The target is dihydroneopterin aldolase, a folate biosynthesis enzyme, here from a marine metagenome. Its site for the binder, a nanobody, combines a strand that offers backbone hydrogen bonds with a helix bearing hydrophobic side chains and lysines.

Target sequence: MGKIYLNRAHFYAYHGCMEEEGVVGGGYVVDVVVEFDLSAVEKSHNLKDTVNYIKVFNCVKKEMKKPARLLETLLERTVSSLKKIHPSITSVEVKIEKTNPPIGGDVGSVAISKKV

Starting nanobody: EVQLQASGGGLVQAGGSLRLSCAASGRTPSILTEAWFRQAPGKEREFVTAISVIDGSTSYTDSVKGRFTISRDNAKNTVYLEMNSLKPEDTAVYYCATAFFSVSDLAEFAELYDYWGQGTQVTVSS

Co-folded model of the target and the binder:
Amino acid sequence: MGKIYLNRAHFYAYHGCMEEEGVVGGGYVVDVVVEFDLSAVEKSHNLKDTVNYIKVFNCVKKEMKKPARLLETLLERTVSSLKKIHPSITSVEVKIEKTNPPIGGDVGSVAISKKV
Amino acid sequence: EVQLQASGGGLVQAGGSLRLSCAASGRTPSILTEAWFRQAPGKEREFVTAISVIDGSTSYTDSVKGRFTISRDNAKNTVYLEMNSLKPEDTAVYYCATAFFSVSDLAEFAELYDYWGQGTQVTVSS
């Protein structure tokens, strides 16, 4: 079993239900772990046709470009998209952190995660 | 939604210096990585250097290390490329590019950049 880590990928994006969030945008950090079956790849003559972190990153980038009103919606969408990028994938875990969230109080960030 | 204007190219003698500029307009808060690529006639576009807006970290292709310096003026939304000790091999069109993300070790991959300038020609004569 192989693993790909996308660690602390920073994005600027326009998610959220507050009017300011859609206009000004904000900072986000995404962490991903993808598990995949190495055994089929190891028997292949061309290892470059497998899951790699460029494919993982492009999938996350695509979802981060699409504004979502709820982080939960963004998270579900991102997990689903990552699970589908290659049939060798056995597990996906995603954490999405929103920095300087527009909530009451001095909070540096909020985050949600899901593993499938 | 980001527009990039590259300038500062020209003809220079080997051993000389040039300073390239890339001014950004539009949704500039979304810019988290800025880079320079170059393309010589008949060759593929290649990575030159990048800077992260997040922490100011820089990376350089080996052939320009010690000769080229990337920097950013946050107030002007402008990135610069200082090119010293220029060689005929540096002759190319130089393109600036920006991305709305910053990820360690991905700066060299041109397909990951979101916005590109038109390019500015640098010609180094011997």

Numbering runs sequentially along each chain and follows no antibody scheme. All structures and outcomes here are computed, and none is measured. Each trial alters the baseline, the best design so far, and every change is in the binder.

## Trial 1: Positions 103 and 105

Q: What does adding hydrophobic bulk to CDR3 with Val103Ile + Asp105Phe do?

A: It is predicted to impair binding, so the baseline stays. Val103 lies against target Ala9 and Phe57, while Asp105 grazes target Tyr53. The variant cannot be placed reliably, leaving its contacts and the responsible change unknown.

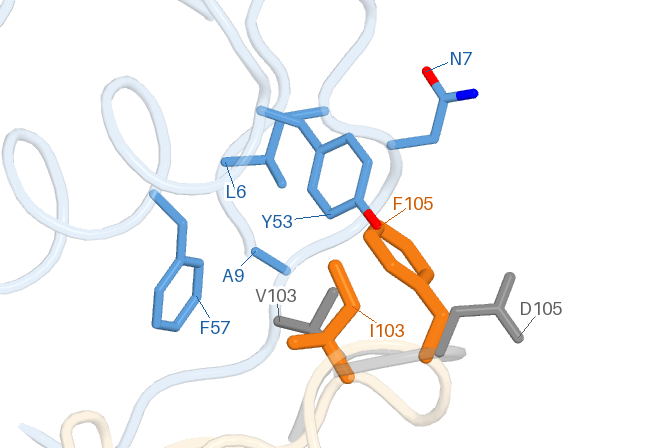
Val103Ile + Asp105Phe, with old side chains gray, new ones orange, and target residues including Ala9, Tyr53 and Phe57 blue. Only one of the repeated predictions is pictured each time, with dashes for its possible hydrogen bonds; only those that persist from model to model count as bonds in the text.

## Trial 2: Position 101

Q: How does Phe101Val, a smaller side chain in CDR3, fare?

A: Predicted binding is greatly impaired, and the change is dropped. The original ring rests on target Phe11, Phe57 and Lys61. The variant has no dependable pose, but valine's branching next to the backbone may fit poorly here.

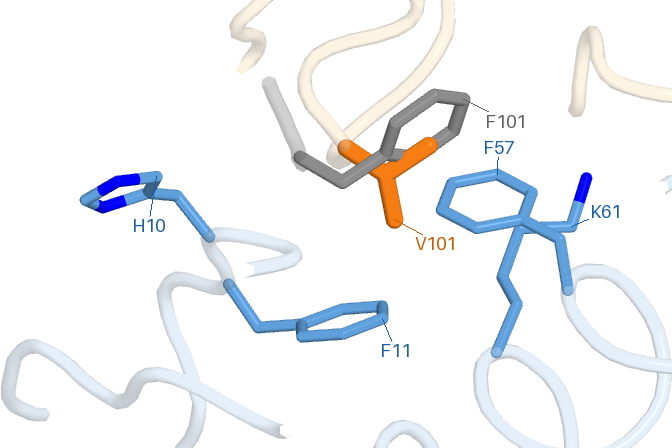
Phe101Val beside target Phe11, Phe57 and Lys61.

## Trial 3: Positions 100 and 101

Q: What if Phe100Gly + Phe101Met replaces both neighboring rings?

A: The pair is predicted to impair binding severely and is discarded. Phe100 contacts target Phe11, Lys61 and Lys65, and forms a backbone hydrogen bond with target Tyr12. Glycine may loosen this stretch, though without a trustworthy pose or separate changes the cause stays open.

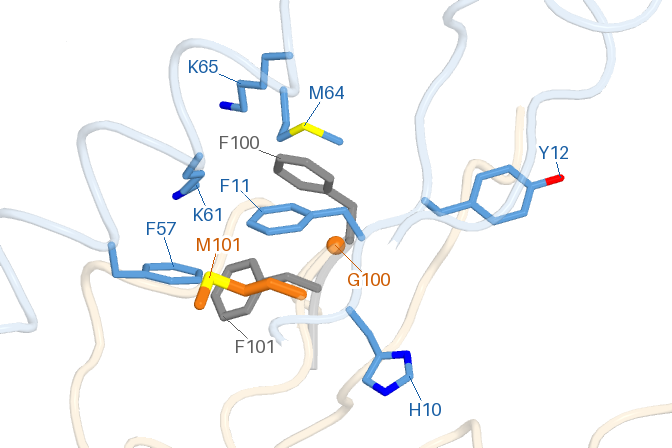
Phe100Gly + Phe101Met laid onto the earlier design's pose, near target Phe11, Tyr12, Phe57 and Lys65.

## Trial 4: Positions 53 and 103

Q: What follows from Val53Arg + Val103Met, in CDR2 and CDR3?

A: Together they are predicted to improve binding and enter the baseline. Where Val103 meets target Ala9 and Phe57, the longer, flexible methionine reaches Leu6, Asn7 and Ala9. That reach may help, although it is not tested alone. Binder position 53 makes no lasting contact in either form. Elsewhere, Pro29 eases off target Tyr12, and Phe101 off target Lys61.

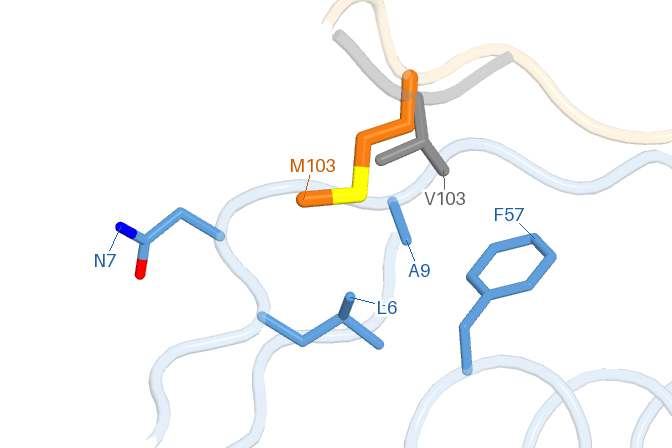
Val103Met with target Leu6, Asn7, Ala9 and Phe57.

## Trial 5: Positions 101 and 102

Q: Phe101Ser + Ser102Tyr shifts the aromatic position along CDR3. What results?

A: Predicted binding improves, and both changes carry forward. Ser101 still touches target Phe11 and Phe57. Tyr102 keeps the backbone hydrogen bond to target His10 and adds packing against that residue, a plausible source of the gain.

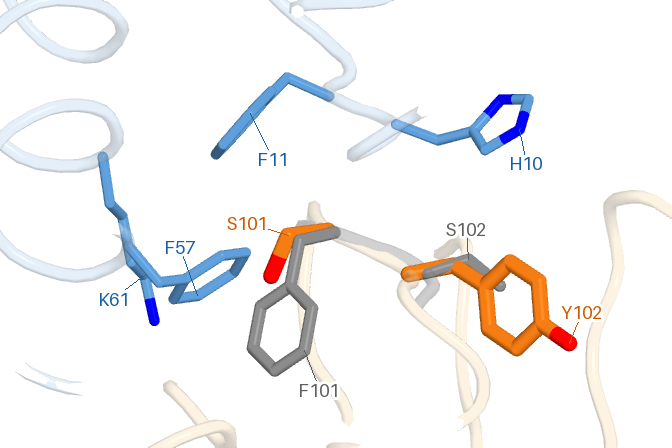
Phe101Ser + Ser102Tyr near target His10, Phe11 and Phe57.

## Trial 6: Position 27

Q: What comes of removing a CDR1 charge with Arg27Gln?

A: Predicted binding is about unchanged, so Arg27 stays. Arginine lies against target Tyr14, which glutamine only brushes, suggesting that this contact contributes little.

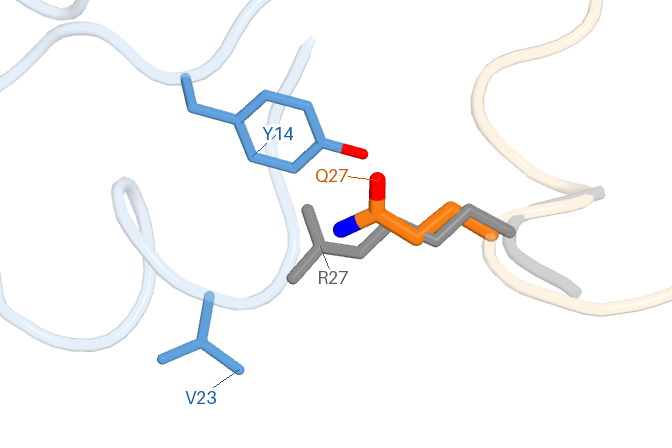
Arg27Gln beside target Tyr14 and Val23.

## Trial 7: Positions 100 and 103

Q: How does CDR3 respond to Phe100Trp + Met103Leu?

A: These changes are predicted to impair binding greatly, and neither is kept. In the baseline model, Phe100 sits against target Phe11, Lys61 and Lys65, while Met103 spans target Leu6, Asn7, Ala9 and Phe57. No reliable pose emerges for the variant. Tryptophan's size or leucine's branching could be responsible.

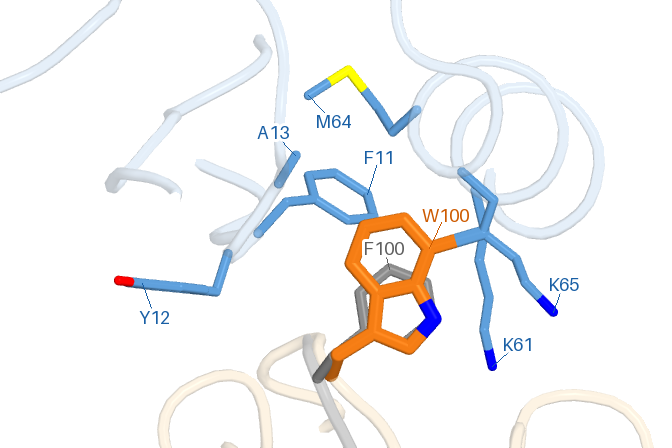
Phe100Trp among target Phe11, Tyr12, Lys61 and Lys65.

## Trial 8: Positions 30 and 54

Q: What does Ser30Ala + Ile54Leu, in CDR1 and CDR2, do?

A: It leaves predicted binding much the same, and the baseline stands. Binder position 30 still meets target Tyr12, and position 54 target His10. Binder Glu111 gains contact with the target's own Ile54, while Phe100 loses its packing, hinting that this packing is dispensable.

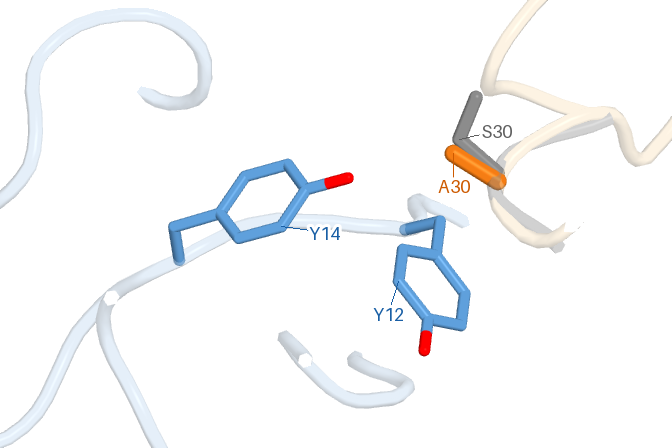
Ser30Ala next to target Tyr12 and Tyr14.

## Trial 9: Position 103

Q: What happens when Met103Tyr adds a ring to CDR3?

A: Predicted binding holds level, so methionine remains. Tyrosine keeps methionine's contacts, adds target Arg8 and Tyr53, and hydrogen-bonds to the backbone of target Asn7. The contacts do not explain why this broader footprint brings no gain.

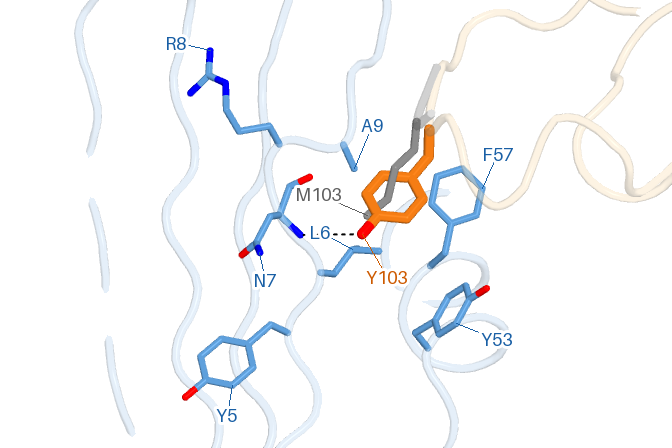
Met103Tyr with target Leu6, Asn7, Arg8, Tyr53 and Phe57.

## Trial 10: Position 101

Q: What if Ser101Val makes this CDR3 position hydrophobic again?

A: It is predicted to impair binding sharply, and serine stays. Valine retains target Phe11 and Phe57 and adds Lys61, but Met103 loses target Phe57. Valine fares badly here whether it replaces a larger or a smaller residue, which points toward its branched shape as the problem.

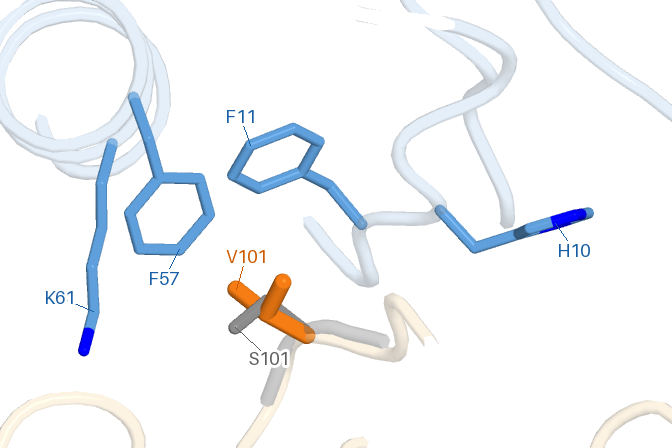
Ser101Val facing target Phe11, Phe57 and Lys61.

## Trial 11: Positions 29 and 100

Q: Pro29Phe + Phe100Glu puts a ring in CDR1 and a charge in CDR3. How does it fare?

A: The pair is predicted to improve binding and joins the baseline. Phe29 settles against target Tyr12, which proline only skims. Glu100 gives up the old ring's packing, keeps the backbone bond to Tyr12 and forms a salt bridge with target Lys65. Meanwhile, Glu111 gains target Ile54 and Met103 loses target Phe57. Either change could account for the improvement.

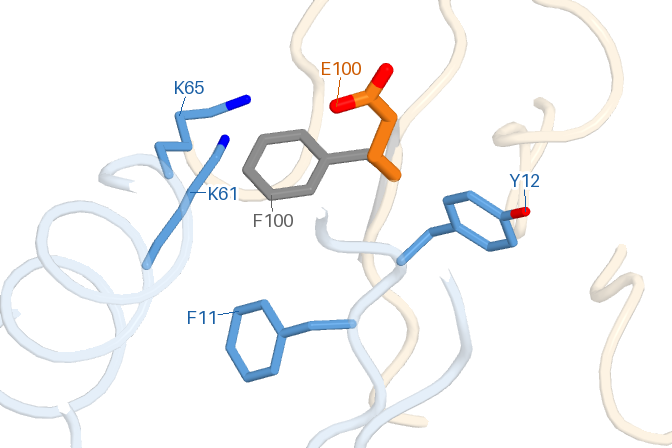
Phe100Glu near target Tyr12, Lys61 and Lys65.

## Trial 12: Positions 103 and 114

Q: What is the effect of Met103Ser + Asp114Asn, both in CDR3?

A: Predicted binding is impaired, leaving the baseline in place. Serine lacks methionine's hold on target Leu6, Asn7 and Ala9. Neutral asparagine forfeits aspartate's salt bridges to target Lys61 and Lys65, and binder Leu112 loses its backbone hydrogen bond to Lys61. Any of these losses may matter.

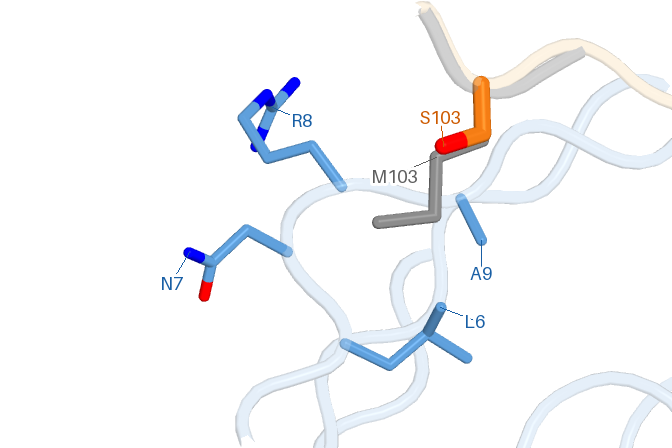
Met103Ser beside target Leu6, Asn7 and Ala9.

## Trial 13: Positions 100 and 103

Q: How do the CDR3 valines of Glu100Val + Met103Val perform?

A: They make little difference to predicted binding and are not adopted. Val100 loses the salt bridge to target Lys65 but keeps the backbone bond to target Tyr12. Val103 retains target Ala9 and trades Leu6 and Asn7 for Phe57. Neither the charge nor methionine's reach appears essential.

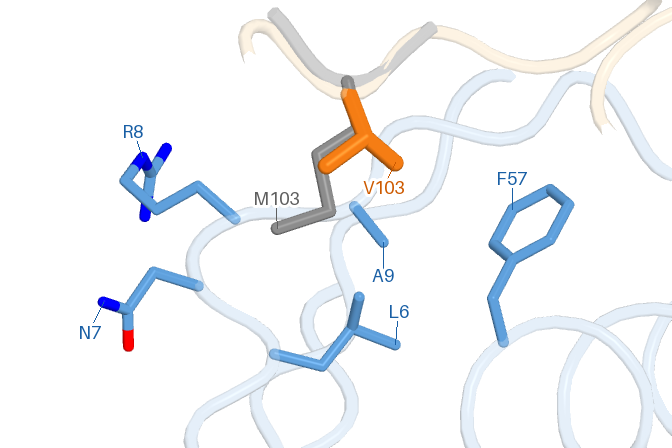
Met103Val with target Leu6, Asn7, Ala9 and Phe57.

## Trial 14: Position 101

Q: What does a much larger CDR3 side chain, Ser101Trp, do?

A: Tryptophan is predicted to improve binding and is carried forward. It keeps target Phe11 and Phe57 and adds Lys61, while Glu111 loses its contact with target Ile54 and its backbone bond to Lys61. Valine touches the same residues, so the benefit probably lies in how a broad, flat ring covers the aromatic surface and the lysine's hydrocarbon stem.

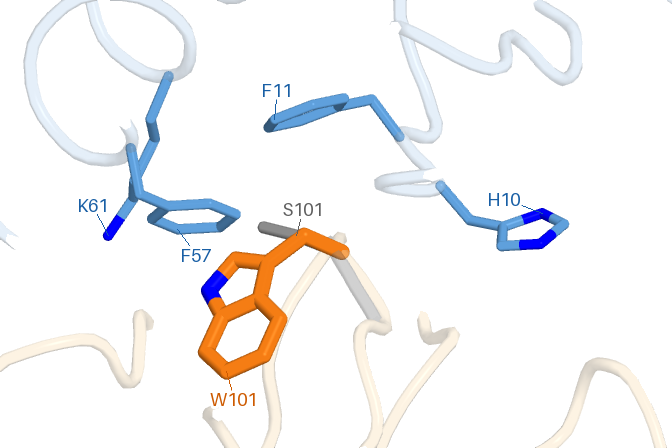
Ser101Trp facing target Phe11, Phe57 and Lys61.

## Trial 15: Positions 106 and 111

Q: What comes of Leu106Phe + Glu111Thr, farther along CDR3?

A: Predicted binding is essentially unaltered, and neither is kept. Leu106 already covers target Tyr53 and Phe57; phenylalanine adds target Leu6 and Ile54 without evident benefit. Thr111 grazes target Lys61, whereas glutamate has no persistent contact.

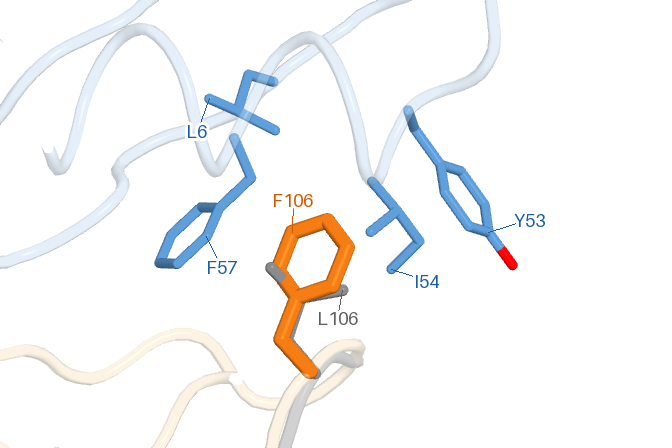
Leu106Phe among target Leu6, Tyr53, Ile54 and Phe57.

## Trial 16: Positions 54 and 111

Q: How does Ile54His + Glu111Ile, in CDR2 and CDR3, compare with the baseline?

A: It is predicted to impair binding and is set aside. Binder His54 meets target His10 just as isoleucine does, Ile111 newly brushes target Lys61, and Met103 regains target Phe57. These contacts do not explain the decline.

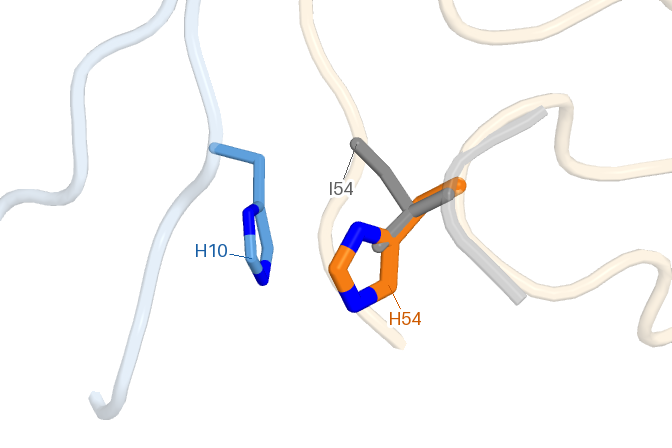
Ile54His beside target His10.

## The resulting design

The best design is that of trial 14, carrying Pro29Phe + Val53Arg + Phe100Glu + Phe101Trp + Ser102Tyr + Val103Met. It is predicted to bind far better than the start, with a confidently modelled interface.

Final sequence: EVQLQASGGGLVQAGGSLRLSCAASGRTFSILTEAWFRQAPGKEREFVTAISRIDGSTSYTDSVKGRFTISRDNAKNTVYLEMNSLKPEDTAVYYCATAEWYMSDLAEFAELYDYWGQGTQVTVSS

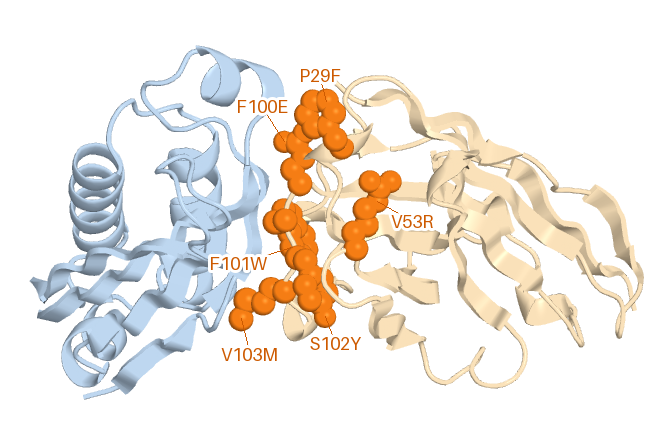
The final complex, with the target pale blue, the binder pale orange, and side chains that differ from the start as orange spheres.

## What this target wants

The predictions favor a CDR3 whose backbone at positions 100 and 102 pairs with target Tyr12 and His10. Glutamate or valine can serve at 100, and its salt bridge is absent from the final model. Aromatic residues at binder positions 29 and 102 pack against that same strand, though each arrives with a partner change. Binder Ser30, Leu32 and Ile54 also cover it.

Toward the helix, the predictions favor tryptophan at 101, with hydrophobic Leu106, Phe109 and Leu112 over target Tyr53, Ile54 and Phe57, and acidic Asp114 facing target Lys61 and Lys65. Position 103 accepts methionine, tyrosine or valine.

The clearest thing to avoid is valine at 101. Paired changes also argue, less directly, against glycine or tryptophan at 100, and against shrinking 103 to serine while neutralizing Asp114.